# Antibody variants against a Nocardia DUF4254 domain-containing protein

The target, a DUF4254 domain-containing protein from Nocardia: MSVAMMNEQPLFPNAEHLRRAFRGDAVALPLPGLADAASAMISVHHQRREALQQLHAPDALSANALRQAVREFTAAEAQLTTLATAIDQSVVRVLRSRPHVAGVWHTETVGSIVSRLAELWLNYLDSQTHEDAYRVARISDAYNCLVAELTTGRRLPPDM

The starting Fv, with heavy chain (HC) and light chain (LC) each numbered sequentially: VH: EVQLVQSGAEVKKPGSSVKVSCKASGYTQTNLEISWVRQAPGQGLEWMGEIDTPFGLIYYAQKFQGRVTITADESTSTAYMELSSLRSEDTAVYYCAREDMKGGIILDYWGQGTLVTVSS VL: NFMLTQPHSVSESPGKTVTISCTRSSGSIGDYSVQWYQQRPGSAPTTVIYRNDQRPSGVPDRFSGSIDSSSNSASLTISGLKTEDEADYYCQSSGDDGLIYVFGGGTKLTVL

Co-folded model of the target and the binder:
Amino acid sequence: MSVAMMNEQPLFPNAEHLRRAFRGDAVALPLPGLADAASAMISVHHQRREALQQLHAPDALSANALRQAVREFTAAEAQLTTLATAIDQSVVRVLRSRPHVAGVWHTETVGSIVSRLAELWLNYLDSQTHEDAYRVARISDAYNCLVAELTTGRRLPPDM
Amino acid sequence: EVQLVQSGAEVKKPGSSVKVSCKASGYTQTNLEISWVRQAPGQGLEWMGEIDTPFGLIYYAQKFQGRVTITADESTSTAYMELSSLRSEDTAVYYCAREDMKGGIILDYWGQGTLVTVSS
Amino acid sequence: NFMLTQPHSVSESPGKTVTISCTRSSGSIGDYSVQWYQQRPGSAPTTVIYRNDQRPSGVPDRFSGSIDSSSNSASLTISGLKTEDEADYYCQSSGDDGLIYVFGGGTKLTVL
Repeated sequence: MSVAMMNEQPLFPNAEHLRRAFRGDAVALPLPGLADAASAMISVHHQRREALQQLHAPDALSANALRQAVREFTAAEAQLTTLATAIDQSVVRVLRSRPHVAGVWHTETVGSIVSRLAELWLNYLDSQTHEDAYRVARISDAYNCLVAELTTGRRLPPDM
Repeated sequence: EVQLVQSGAEVKKPGSSVKVSCKASGYTQTNLEISWVRQAPGQGLEWMGEIDTPFGLIYYAQKFQGRVTITADESTSTAYMELSSLRSEDTAVYYCAREDMKGGIILDYWGQGTLVTVSS
Repeated sequence: NFMLTQPHSVSESPGKTVTISCTRSSGSIGDYSVQWYQQRPGSAPTTVIYRNDQRPSGVPDRFSGSIDSSSNSASLTISGLKTEDEADYYCQSSGDDGLIYVFGGGTKLTVL
């Protein structure tokens, strides 16, 4: 693949920037709030996974502990929605100032793909298996493709 | 424990190429992320590039773009760095290094270094 | 041409405190995590500070890291200097693209 345009500032971080943010590294690109939200999603996905694990193996827990696990799961789900929405609002703001070409409406938001990437990254850190690495690689490619298409105006984010 | 074992010292003539190997041992064989760093005698550390095999990613420092090729063989957990068109100023110790992925510490495990001497 | 600039050498007496600076030439120092490495002659580097101010297990708490946005620099501070601290010290951070890594020029610490 030819990389002829090395001088343009990207509108979005690429998937490698996001994976580095998941490790705690700073990322300084346009939309710095996107990388911050992505990094925050790691801890929220961890909370969600911990709560879900308790719900799948309830025998050692009191009724109050199970109710707390449901509350933690529900809070994590709400926070992930908040973070994904914040990402999507940032994407819309950056795209409003740019020319559009006719394109295909996208069925998945940037925020939702970043949330899936964060979840799959956490799974990969835990298992370190080839299968989980492959899942991270495939969603990473999907993210890179989506932001490249948004940058060129070939796709528009779904209405929120 | 993760260990990085590099190939032995090499003596090369100007204009030739060198290929240094770095074998990772310890457990996680599916995430071979390796950076290459060199150090000329009496000089500082210089990052050359990295490969991250599960994601098909390769990055090179601008200085080495066009002369360095970094590859990996996941089946043997071995990364390779090839530097072409060698000059006397390429005489250096070449290190491989990798991150501690769960700890998130960049360039945390280092190989023992490989001395490459370029002389006519 | 992004650079991390360190003093060539610093020296101080045992028991005292030394600070080694690392100044970033472009971009904000706080936007890119800084690592610090110690290297003794004939050995590979070892990490003494990561992510600006974190210590790996086994590194004494007399090693500390900090960031100063006003001078666009990072600092490694070593208190209670010991003769075993005599080594070369390198800062490292990411380039402006957030993808490549760059080392500072290195600082030779002498403990007199």

All structures here, and all verdicts on whether a change strengthens, weakens or maintains binding, are computed rather than measured.

## CDR-L3, CDR-H2 and the target's helices

What happens with LC D to I at position 97 and G to I at position 98? The design scores far below the start, which remains the incumbent. These CDR-L3 residues originally hydrogen-bond through their backbones to target H17 and R20. With two branched side chains there is no reliable binding pose, perhaps because the loop cannot keep its shape.

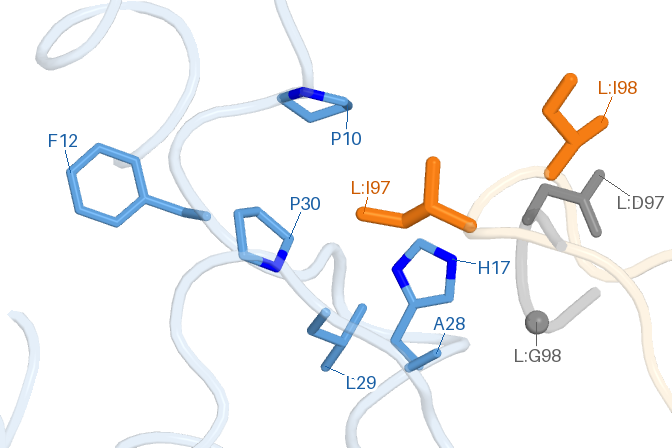
LC D to I at position 97 and G to I at position 98 near target H17 and A28, with old side chains gray, new ones orange and target residues blue. Only one of the repeated predictions is pictured each time, with dashes for its possible hydrogen bonds; a bond that most other predictions lack is treated as absent in the text.

How do HC T to Q at position 30 and P to V at position 54 fare? The pair is predicted to be beneficial and becomes the incumbent. In CDR-H1, Q30 gives up a hydrogen bond to the target Q128 backbone, while V54 in CDR-H2 still rests against target A133. HC M101 gains contact with target W121, and LC S33 adds a backbone hydrogen bond with target A26, so the benefit may be indirect.

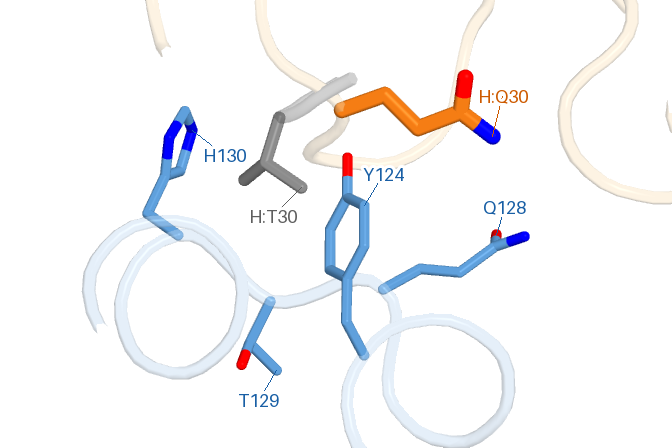
HC T to Q at position 30, beside target Y124, Q128 and H130.

What about HC F to L at position 55 with G to L at position 104? This design scores below the incumbent. HC residue 55 leaves the hydrophobic target residues W121, V136 and A137 for A15 and E16, and HC M101 loses target W121 and Y124. In CDR-H3, L104 only grazes target R23, as glycine did. Lost packing may explain the drop, but neither change is tested alone.

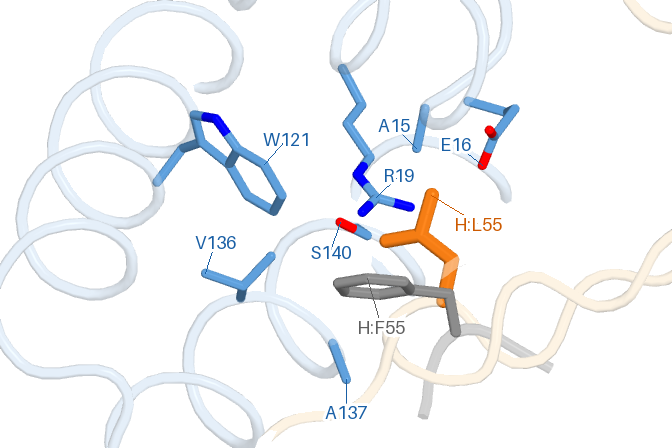
HC F to L at position 55, among target A15, E16, R19 and W121.

## CDR-L1 and the target's aromatic patch

What follows from HC M to Y at position 101 and LC S to Y at position 33? The prediction is strongly deleterious, with no dependable pose. In the incumbent, M101 of CDR-H3 lies against target W121, Y124 and L125, while S33 of CDR-L1 hydrogen-bonds to the target A26 backbone. Either site may lack room for a ring.

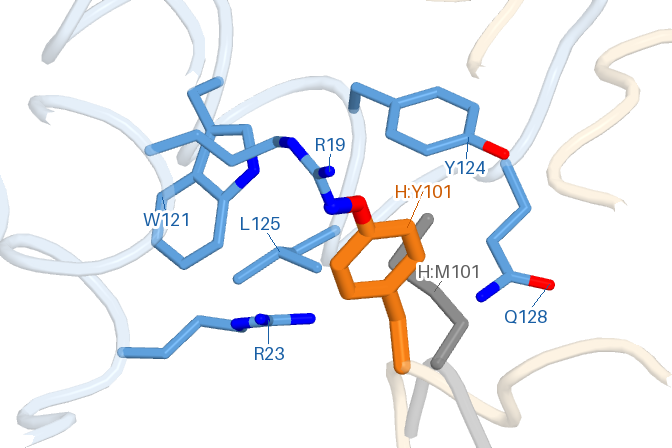
HC M to Y at position 101, near target W121, Y124 and L125.

How does HC N to V at position 31 do alongside LC S to F at position 33? It scores far below the incumbent, and the complex cannot be modelled with confidence. HC N31 in CDR-H1 only brushes target Y124, so suspicion falls on again replacing the small, hydrogen-bonding LC serine with an aromatic residue.

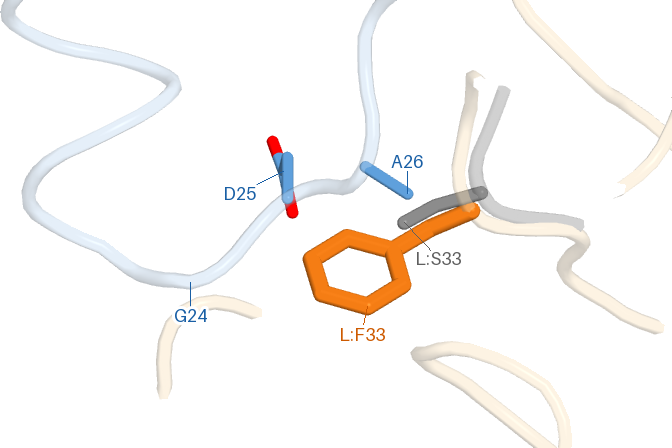
LC S to F at position 33, laid onto the incumbent's pose beside target G24, D25 and A26.

What comes of HC V to W at position 54 and F to S at position 55? Together they are predicted to be deleterious. The tryptophan reaches beyond target A133 to R19, W121, Y124 and V136, but the serine gives up phenylalanine's packing, and HC L57 loses target E16. Extra bulk at one position apparently fails to compensate for its loss next door.

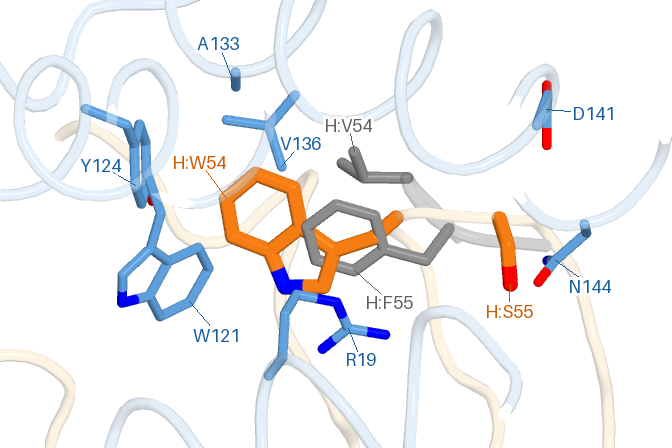
HC V to W at position 54 and F to S at position 55, with target R19, W121, Y124 and V136.

Where do HC L to M at position 57 and LC S to N at position 94 rank? They score about level with the incumbent, which stays. In CDR-H2, M57 keeps target E16 and adds N14, while CDR-L3 residue 94 still just skims target R20. Elsewhere one hydrogen bond appears, another disappears and HC M101 loses target Y124, so gains and losses may cancel.

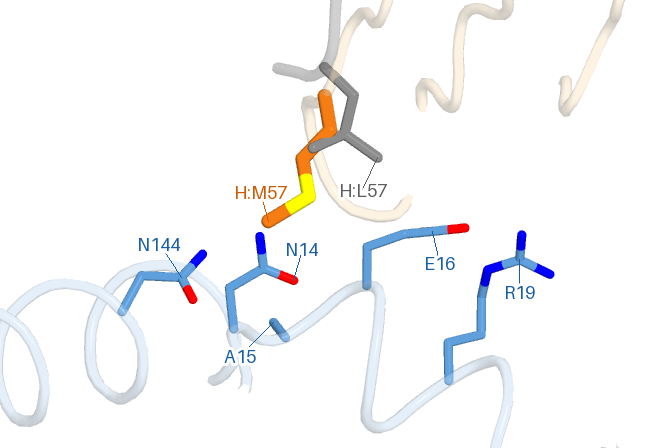
HC L to M at position 57, near target N14 and E16.

## CDR-L2 and CDR-L3

What is the effect of LC D to F at position 96 and L to E at position 99? The design falls far below the incumbent and has no credible pose. LC D96 has little contact, but L99 nestles against target E16 and H17 and hydrogen-bonds through its backbone to R20. A glutamate there plausibly sacrifices packing and repels target E16.

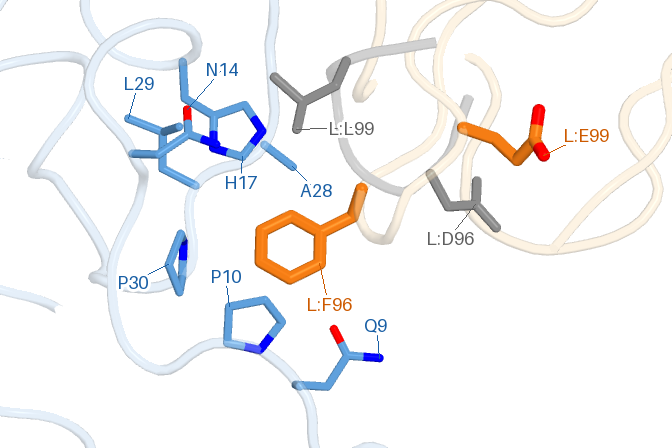
LC D to F at position 96 and L to E at position 99, near target N14, H17 and A28.

And LC R to W at position 51 with D to P at position 96? This is predicted to be strongly deleterious, leaving the binder's placement uncertain. R51 in CDR-L2 hydrogen-bonds to the target R23 backbone and lies along G24 and D25. Tryptophan removes a positive charge beside that aspartate, while proline may distort CDR-L3.

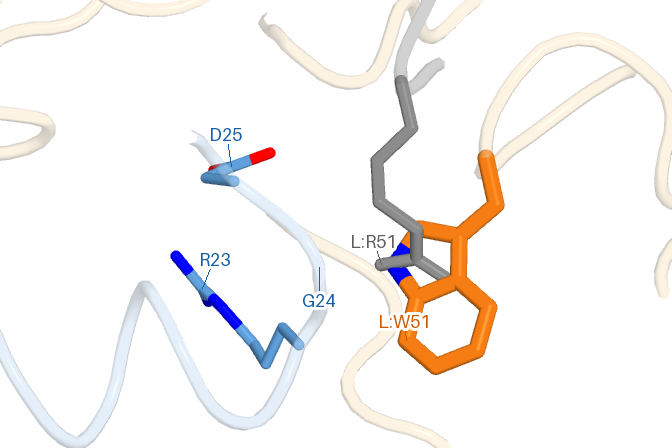
LC R to W at position 51, beside target R23, G24 and D25.

## The HC loops and the target's arginines

How do HC Q to T at position 30 and F to L at position 55 compare? They score above the incumbent and are carried forward. The restored T30 contacts target Q128, L55 again moves to target A15 and E16 while keeping R19, and HC L32 gains target W121 and Y124. The same leucine appeared in a poorer design alongside HC L104, so its companions evidently matter.

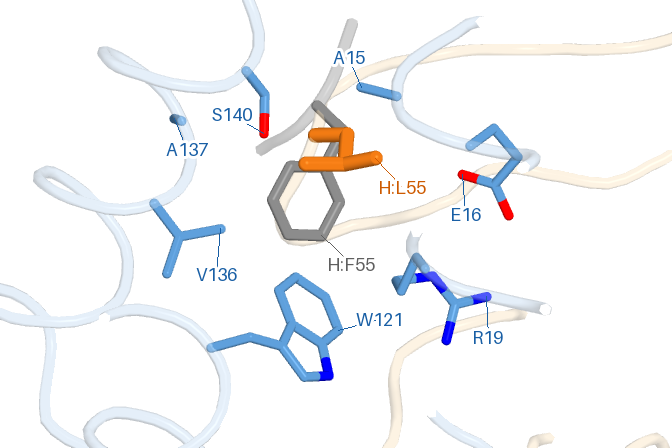
HC F to L at position 55, with target A15, E16, R19 and V136.

What do HC E to S at position 33 and I to V at position 51 do? They are predicted to be deleterious. E33 in CDR-H1 forms salt bridges with target R19, R20 and R23. Serine makes none, and the bridge from HC E50 to target R20 also goes. Neither residue at HC position 51 makes a lasting contact, so the lost charge is the likelier cause.

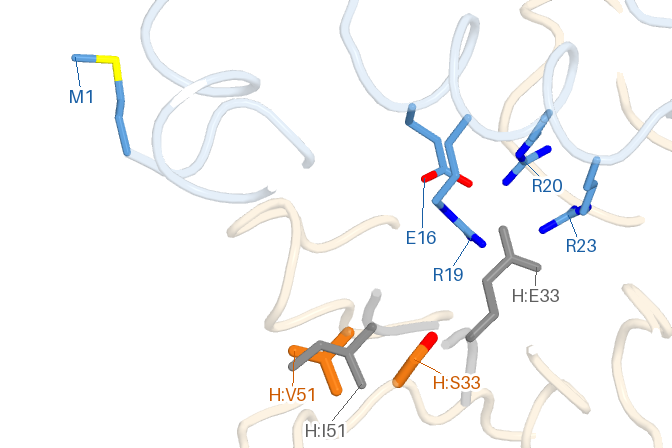
HC E to S at position 33 and I to V at position 51, with target R19, R20 and R23.

What if the HC takes E to D at position 99 and K to R at position 102? Although both CDR-H3 changes preserve charge, the design scores far below the incumbent, without a trustworthy pose. HC E99 pairs with target R19 and R23, whereas HC K102 has no stable partner. Aspartate, one carbon shorter, may not reach those arginines.

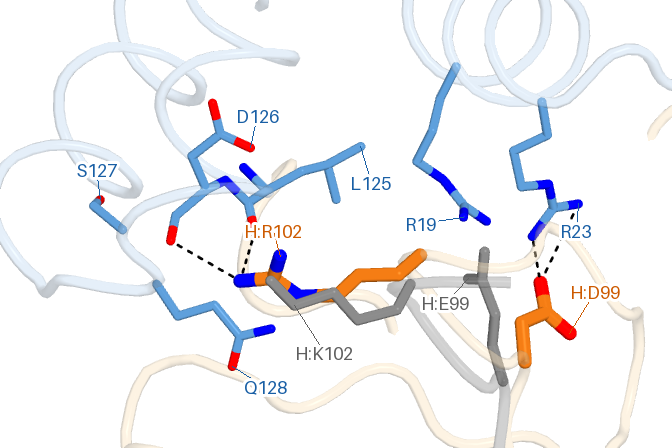
HC E to D at position 99 and K to R at position 102, near target R19, R23 and L125.

How about HC E to Y at position 99 and M to F at position 101? The predicted effect is strongly deleterious, and no convincing complex emerges. Tyrosine cannot replace the salt bridges to target R19 and R23, and phenylalanine may fit against target Y124, L125 and Q128 less easily than flexible methionine.

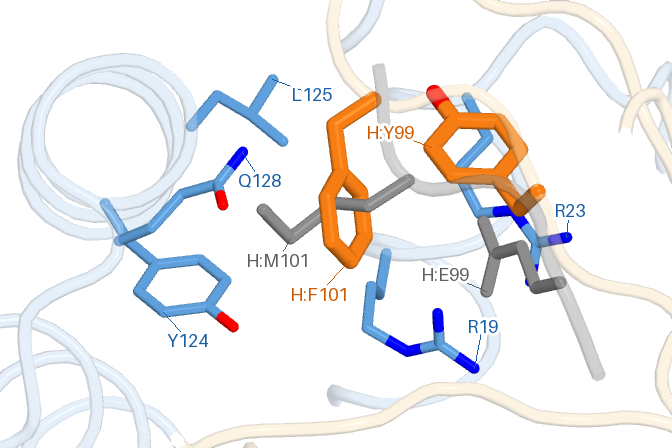
HC E to Y at position 99 and M to F at position 101, near target R19, R23 and Y124.

## CDR-H2 and the LC loops

What results from HC I to W at position 58 and LC D to V at position 97? The design scores far below the incumbent and cannot be placed reliably. I58 in CDR-H2 merely brushes target M1, and LC D97 bonds to target H17 through its backbone, so the contacts explain little. This is, however, the second poor design with a branched hydrophobic residue at LC position 97.

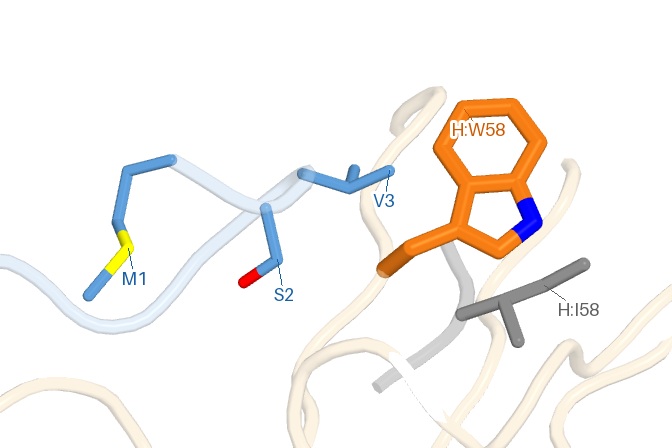
HC I to W at position 58, near target M1, S2 and V3.

Where do HC V to I at position 54 and L to A at position 57 land? They score above the incumbent and replace it. Like valine, I54 sits against target W121, Y124 and V136, though it loses A133. A57 trims a side chain that scarcely reached the target. Isoleucine may fill the hydrophobic patch better, but the contacts show no clear gain.

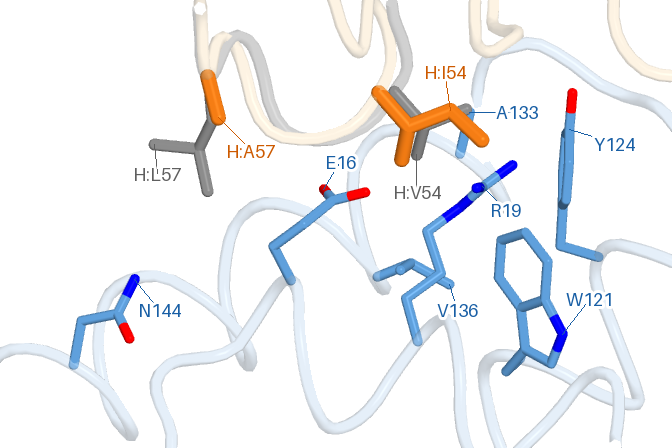
HC V to I at position 54 and L to A at position 57, with target E16, W121, Y124 and V136.

What happens with HC Q to L at position 29 and LC S to Q at position 33? The pair is predicted to be deleterious. HC residue 29, in CDR-H1, stays peripheral. LC Q33 hydrogen-bonds its side chain to the backbone of target G24 instead of A26, and LC D31 loses its backbone bond with target V27. The longer side chain may disturb how these loops meet.

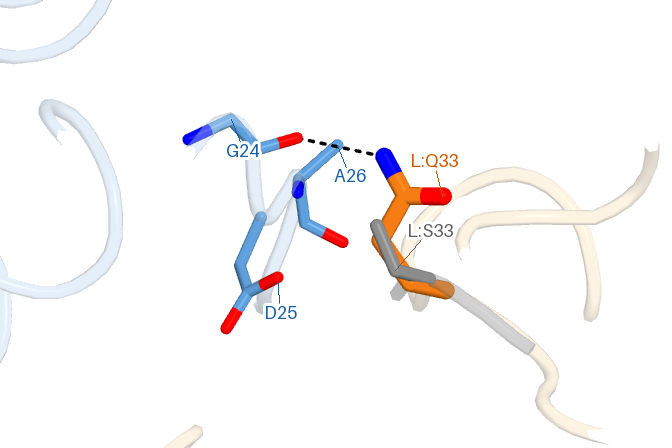
LC S to Q at position 33, beside target G24, D25 and A26.

How do HC E to Q at position 50 and LC S to N at position 33 perform? They are predicted to be roughly neutral, and the incumbent stays. In CDR-H2, Q50 trades a salt bridge with target R20 for a hydrogen bond, perhaps offset by less repulsion from target E16. LC N33 keeps the side-chain bond to the target A26 backbone, although backbone pairing with A26 and V27 is lost.

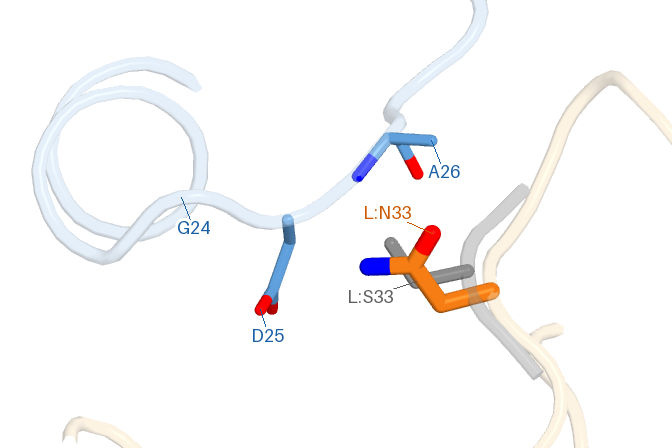
LC S to N at position 33, beside target G24, D25 and A26.

## The whole interface

The best design overall scores far above the start. It carries HC P to I at position 54, F to L at position 55 and L to A at position 57.

Its sequence: VH: EVQLVQSGAEVKKPGSSVKVSCKASGYTQTNLEISWVRQAPGQGLEWMGEIDTILGAIYYAQKFQGRVTITADESTSTAYMELSSLRSEDTAVYYCAREDMKGGIILDYWGQGTLVTVSS VL: NFMLTQPHSVSESPGKTVTISCTRSSGSIGDYSVQWYQQRPGSAPTTVIYRNDQRPSGVPDRFSGSIDSSSNSASLTISGLKTEDEADYYCQSSGDDGLIYVFGGGTKLTVL

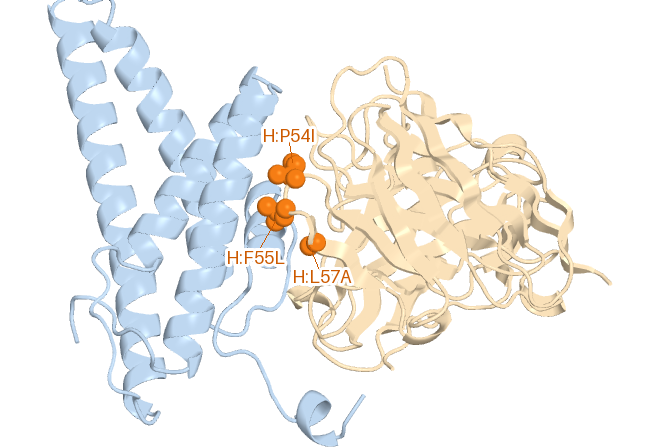
The final complex, with the target pale blue, the binder pale orange and side chains that differ from the start as orange spheres.

Because changes come in pairs, preferences at single positions are inferences. The predictions favor acidic HC residues facing target R19, R20 and R23, especially glutamates at positions 33 and 99, supported by D52, while position 50 appears to accept glutamine. They favor aliphatic packing nearby: HC I54 against target W121, Y124 and V136, HC L55 against target A15, E16 and R19, and flexible HC M101 against target Y124 and L125. HC position 57 can be small.

On the LC, they favor a small polar residue at position 33 for the target A26 backbone, arginine at position 51 beside target D25, and an intact D97, G98 and L99 stretch in CDR-L3. They disfavor aromatics at LC position 33 or HC position 101, shortening or removing the acids at HC positions 33 and 99, branched hydrophobic residues at LC positions 97 and 98, and an acid at LC position 99.